Student: The target is a beta-microseminoprotein-like protein from Acipenseroidei.

Target sequence: MKLFLTCALVLCAALHLSQSQCMEGLASMEISADGQYVVPTHCTDPFDSTPYPIGAEWRTGDCMECLCEGGGFRCCPVEVTRPERVPEDCVLLFDEESCGFKAFNINNPSESCPL

Starting nanobody, numbered sequentially: EVQLVESGGGVVQPGGSLRLSCAASGFTISDYNMYWYRQAAGIERELIAAIGRGGIAMYVDSVKGRFTISRDNSENTMYLQMNSLRAEDTGLYYCARRQKDTRVFVNDLEYLSWGQGTLVTVSS

This is the structural model for those sequences.
């Protein structure tokens, strides 16, 4: 009984700290003007299709930070923690610009709530 | 109504291959970012592959080079081709879509629509 609960708590803590790994995609390629080579030219954001030059860093709309390298891009998740508690009179919303959670007073939406 | 139905799971020996399908209805898959997650027993679902609206794929290191995500827009179906399967690939595989066209971080499972999953077992 207690041992099972202890293992579950440790497993939950480990799972909470265990995050998605970085992901990789391929750069956009073009054939050289003489038709003999395939060369990387840029990376493309997989979610909004924005082009980025080789060497660029950017953040995707699902809060991954990406780097365009000469053969592809690598995106790593921004660490985001969902608050466990929200004040009773507040609504929890995810804010894409900050890649974080914000809370607003349900009775006065212009007023933010402490998290 | 949005529905996702995974299929193609089964029992396979190490080194074998499987192709998973995710049939979508109620929406057009090319309008959404689509994801594959897997869940081993006792572990939270983990993102393993993604394909963006523009068709650009991404993979975690543990499946890169072995798994290929794709979609067929005319069939409204996403696929996961799994090659060189290992025992650690055993798990329940889910396809997923964002519930709305709202951007959320990849680990926030609350904002995803899911299928029921298809079981993959890799054993000798």

Tutor: Every structure and outcome here is a computed prediction, with no experimental confirmation.

Student: In the binder's CDR3, V106 rests against target M64 and P77. Does the V106L mutant show enhanced predicted affinity over the starting design?

Tutor: No, comparable, so valine stays. Leucine finds no lasting contact, and binder D108 loses its salt bridge to target R82. The contacts don't explain why those losses cost so little.

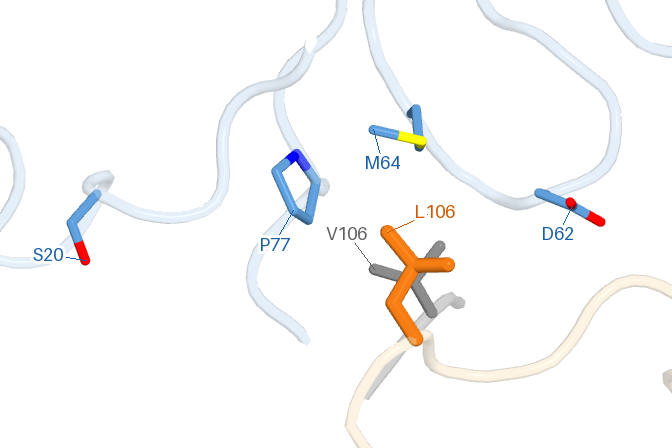
V106L near target S20, D62, M64 and P77, with the old side chain gray, the new one orange and target residues blue. Only one of the repeated predictions is pictured each time, with dashes for its possible hydrogen bonds; the text counts only contacts that most of the models share.

Student: N33 in CDR1 touches target F47. Is N33M expected to be affinity-enhancing or affinity-reducing?

Tutor: Expected to be enhancing, and it is carried forward. Methionine reaches both target P46 and F47, and probably suits those nonpolar rings better than a polar amide does. The gain comes even though binder Y35 and M58 lose contact with target F47, and binder R98 loses its salt bridge to target D62.

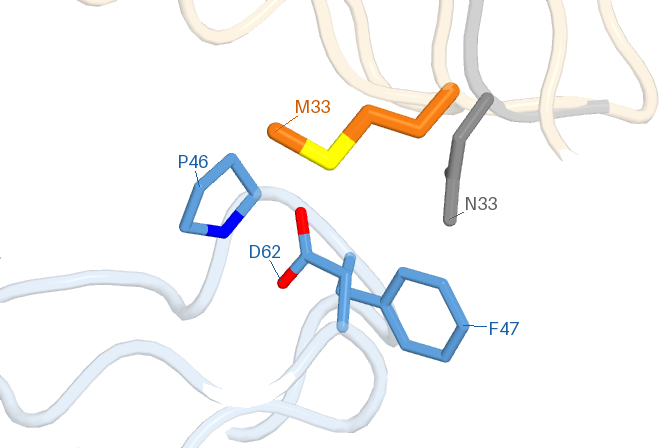
N33M with target P46, F47 and D62.

Student: G52 in CDR2 grazes target P46, while T102 in CDR3 has no regular partner. How would you characterise the impact of G52V with T102L on the bound state?

Tutor: It is predicted to be greatly destabilised, and neither mutation is kept. The binder cannot be placed reliably, so there are no new contacts to read. Valine may need room that glycine doesn't, though T102L could also contribute.

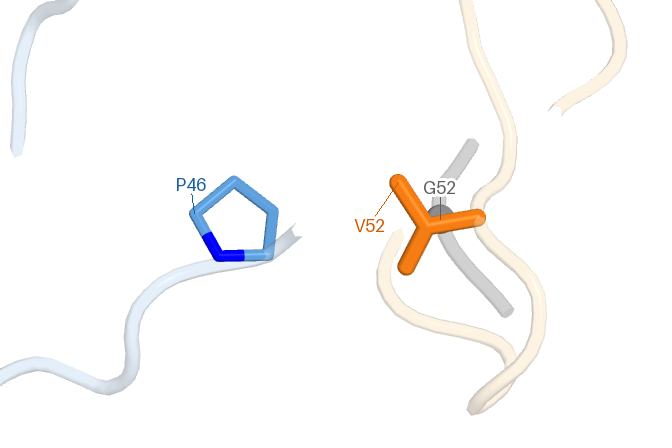
G52V beside target P46.

Student: In CDR3, V104 brushes target G61 and F94, and F105 lies against target C63, V80, F94 and F101. Briefly: V104G with F105S, and binding?

Tutor: The pair improves predicted binding, and both join N33M. G104 lightly touches target G61, D62, C63 and F94, while S105 keeps only target V80. The contacts don't explain a gain after so much aromatic packing is lost. Smaller residues may let the loop settle more easily, but neither mutation can be credited alone.

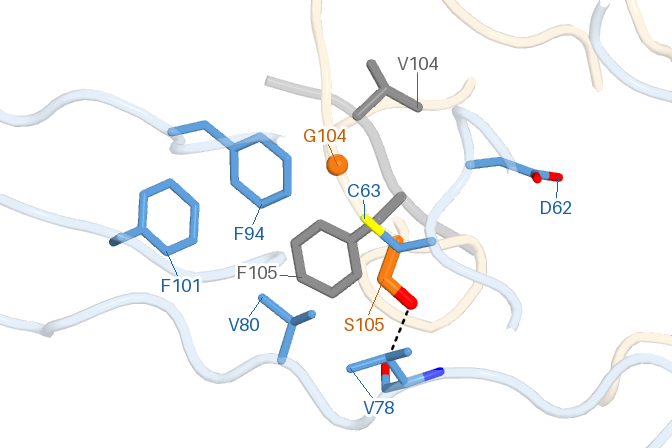
V104G and F105S with target D62, C63, V80, F94 and F101.

Student: I56 in CDR2 nestles among target T44, P46 and F73, and binder G104 has those light contacts. Is the I56W, G104L mutant predicted to be a stronger or weaker binder than the best design so far?

Tutor: Much weaker, so it is dropped. Tryptophan meets target S28 and T44 but leaves P46 and F73, and leucine reaches target F101. Binder R53 gains a backbone hydrogen bond with target P46. However, binder K64 stops packing against target E24, and binder E110 loses a salt bridge to target R82. Tryptophan may be too bulky here, or CDR3 may need glycine's flexibility.

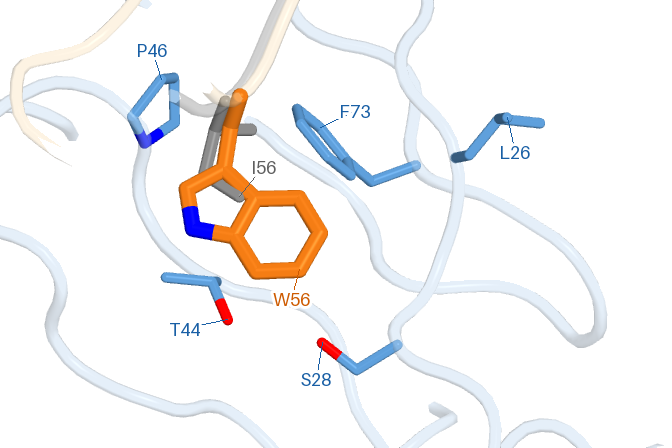
I56W among target L26, S28, T44, P46 and F73.

Student: R103 in CDR3 touches target F94 and forms a salt bridge with target E96. Does R103N show enhanced predicted affinity over the best design so far?

Tutor: No, comparable, and arginine remains. Asparagine touches and hydrogen-bonds to target E96, while binder R98 gains a hydrogen bond to the backbone of target G61. These may offset the missing charge pair.

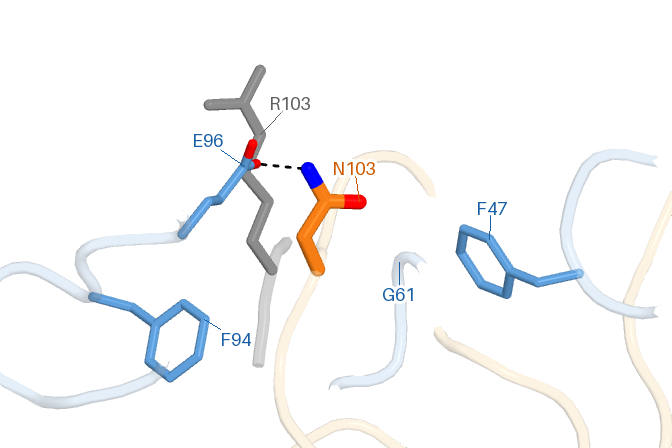
R103N with target F47, G61, F94 and E96.

Student: Binder G52 skims target P46, and E110 in CDR3 pairs with target R82. Is G52K with E110R expected to enhance or reduce affinity?

Tutor: Expected to reduce it sharply, so both are discarded. No dependable bound arrangement emerges. Lysine could crowd the target loop around P46, and arginine puts a positive charge where an acid faced R82. Either might be enough.

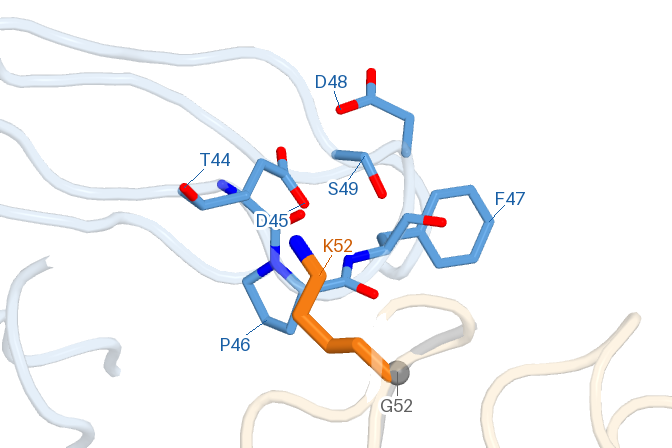
G52K laid onto the earlier design's pose, beside target T44 through S49.

Student: Binder V106 now touches target D62 and M64, and shares a backbone hydrogen bond with D62. How do V106D and G52R, at the glycine beside target P46, affect the bound state?

Tutor: The modelled bound state is severely destabilised, and the mutant is set aside. Its placement is too uncertain to assign contacts. Aspartate could repel target D62, and a cramped position 52 would fit the results with valine, lysine and arginine alike, although each comes with a second mutation.

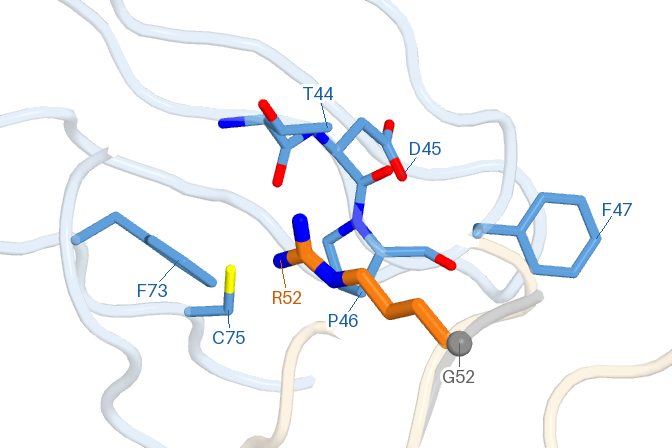
G52R laid onto the earlier design's pose, near target P46, F47, F73 and C75.

Student: Binder S105 touches target V80, next to V106 on target D62 and M64. Briefly: S105D with V106P, and binding?

Tutor: Essentially no predicted effect, so neither is adopted. Aspartate still touches target V80, and proline contacts target D62, C63 and F94. Proline has no backbone NH to donate, and the hydrogen bond to D62 disappears, as does binder E110's salt bridge. Perhaps in compensation, binder A50 meets target M23 and binder N107 hydrogen-bonds to the backbone of target C63.

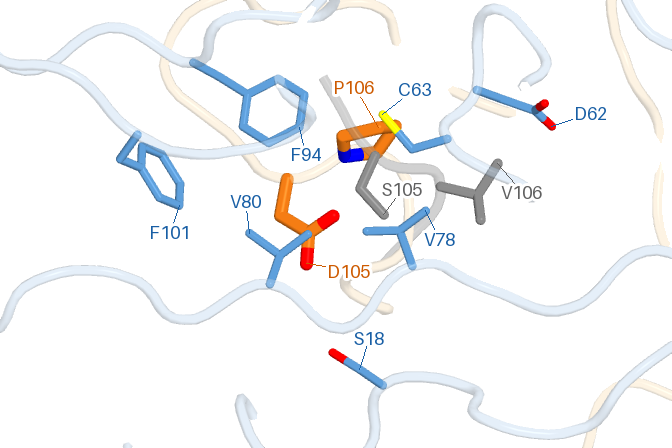
S105D and V106P with target D62, C63, V80 and F94.

Student: A50 in CDR2 just reaches target M23, and Y111 in CDR3 leans on target F101. Is the A50R, Y111R mutant predicted to bind more strongly or more weakly than the best design so far?

Tutor: Far more weakly, and it is not kept. There is no trustworthy pose to inspect. Both mutations put long, charged side chains by nonpolar target residues, a plausible mismatch at either site.

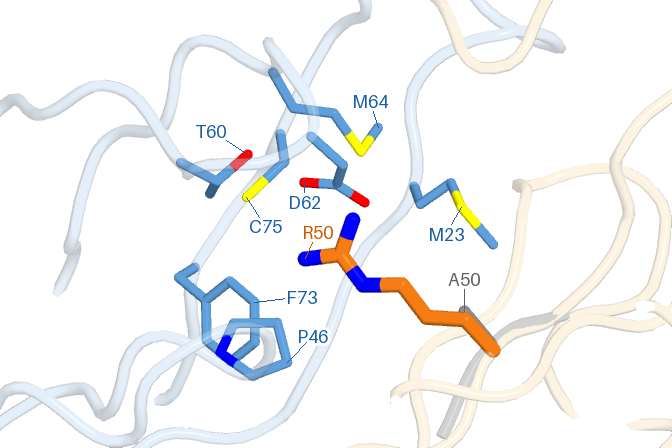
A50R laid onto the earlier design's pose, near target M23, P46, M64 and F73.

Student: Y35 in CDR1 hydrogen-bonds to target D62, and binder R103 contacts target F94 and E96. Does Y35I with R103E show enhanced predicted affinity?

Tutor: No, greatly diminished, so both old residues stay. The binder's position becomes uncertain. Isoleucine cannot make tyrosine's hydrogen bond, and glutamate may repel target E96. Since neutral asparagine is tolerated at 103, losing the positive charge alone is an unlikely explanation.

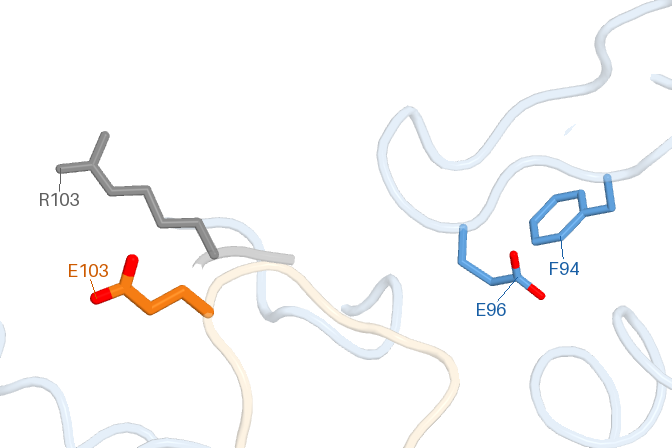
R103E beside target F94 and E96.

Student: In CDR3, K100 has no consistent target contact, and S105 sits against target V80. Is K100E with S105Y expected to be affinity-enhancing or affinity-reducing?

Tutor: Expected to be neither, so the best design so far stands. Glutamate finds no partner either. Tyrosine covers target C63, V80, F94 and F101, as the original phenylalanine does, and binder Y111 gains contact with target R82. This suggests that filling the patch with a ring brings little net benefit.

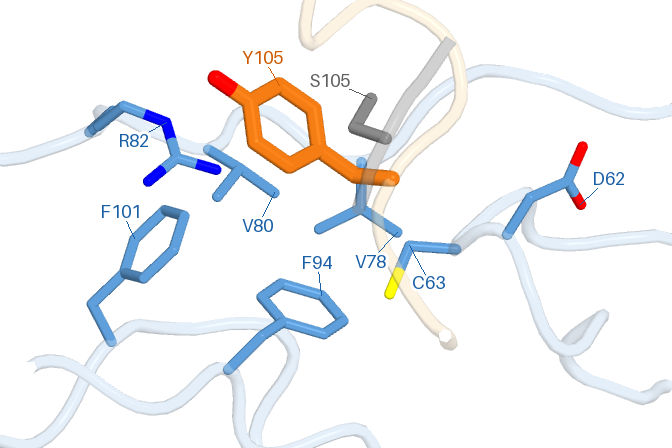
S105Y with target C63, V80, R82, F94 and F101.

Student: In CDR3, R98 lies against target F47 and D62, and Y111 against target F101. How would you characterise the impact of R98L with Y111S on the bound state?

Tutor: It is predicted to be stabilised, and both join N33M, V104G and F105S. Leucine keeps contact with target D62, while serine only grazes target R82. Elsewhere, binder M58 reaches target M64, binder V60 meets target Q21, and binder N107 hydrogen-bonds to the backbone of target V78. Binder V106 loses its backbone bond to target D62. The benefit may come from this wider resettling, and cannot be assigned to one mutation.

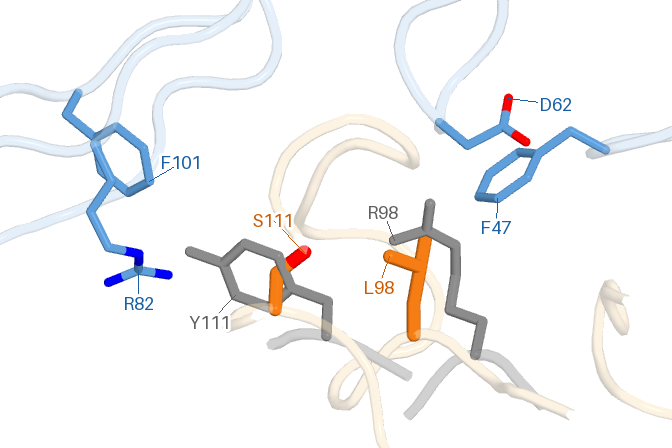
R98L and Y111S with target F47, D62, R82 and F101.

Student: M58 in CDR2 contacts target M23, E24, P46, M64, F73 and C75, and binder S105 now touches target V80 and F94. Briefly: M58I with S105Y, and binding?

Tutor: The pair badly impairs predicted binding and is dropped. The binder shifts, and isoleucine misses target M64 and C75, though tyrosine adds target C63. Binder L98, V106 and N107 lose their contacts with target D62, M64 and V78, respectively. S105Y is tolerated in an earlier, different background, so suspicion falls on M58I: a shorter, branched side chain probably lacks methionine's reach.

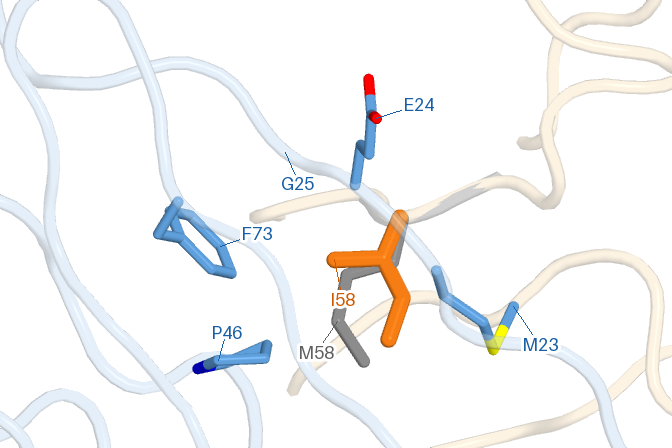
M58I with target M23, E24, P46 and F73, the old binder laid onto the new pose.

Student: Binder E110 rests against target R82 and forms a salt bridge with it. Is E110D predicted to give a stronger or weaker binder than the best design so far?

Tutor: Neither, about on par, so glutamate stays. The shorter aspartate still touches target R82 without the salt bridge, and binder R103 regains contact with target E96. That bridge seems dispensable.

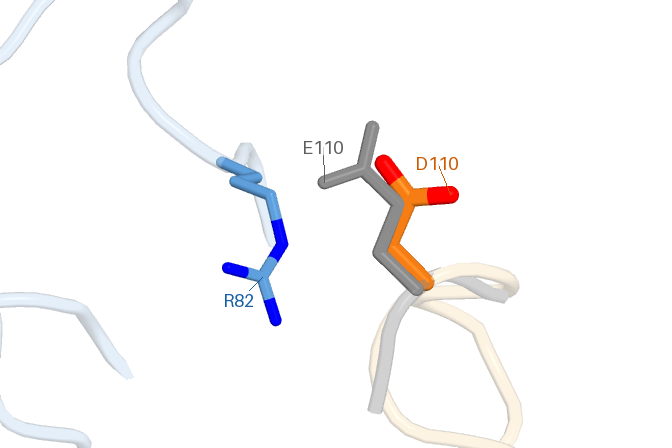
E110D beside target R82.

Student: Binder I56 sits on target T44, P46 and F73, and binder T102 now hydrogen-bonds to target E96. Does I56L with T102K show enhanced predicted affinity?

Tutor: No, comparable, and neither is retained. Leucine keeps isoleucine's partners, which suggests that a similarly sized aliphatic side chain serves equally well. Lysine makes no lasting contact, while binder R103 comes against target E96.

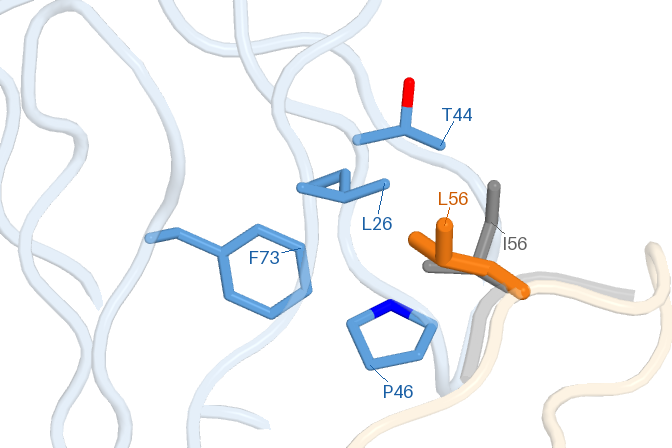
I56L among target L26, T44, P46 and F73.

Student: Which design is best overall?

Tutor: The one carrying N33M, R98L, V104G, F105S and Y111S. It is predicted to bind far better than the start, with moderate confidence in its modelled interface.

Its sequence is: EVQLVESGGGVVQPGGSLRLSCAASGFTISDYMMYWYRQAAGIERELIAAIGRGGIAMYVDSVKGRFTISRDNSENTMYLQMNSLRAEDTGLYYCARLQKDTRGSVNDLESLSWGQGTLVTVSS

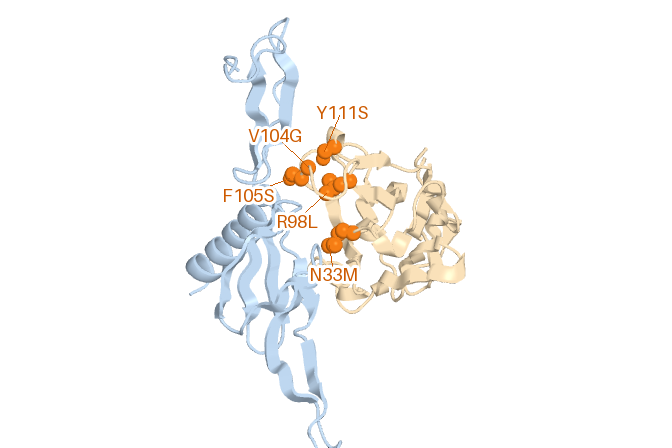
The whole final complex, with the target pale blue, the binder pale orange and side chains that differ from the start as orange spheres.

Student: What does this target want from a binder?

Tutor: The predictions favor nonpolar side chains of moderate bulk over target M23, P46, F47, M64, F73 and C75. On the binder, that means methionine at 33 and 58, and isoleucine or leucine at 56. Polar contacts surround this patch in the best design: binder Y35 bonds to target D62, binder K64 and the Y59 backbone hold target E24, and binder D108 and E110 pair with target R82.

In CDR3, they favor G104 together with S105, and L98 together with S111, while an aromatic ring at 105 shows no advantage. They lean against enlarging binder G52, tryptophan at 56, isoleucine at 35 or 58, arginine at 50 or 111, and like charges facing target D62, R82 or E96. Those cautions all come from paired mutations, so each is an inference about which partner does the harm.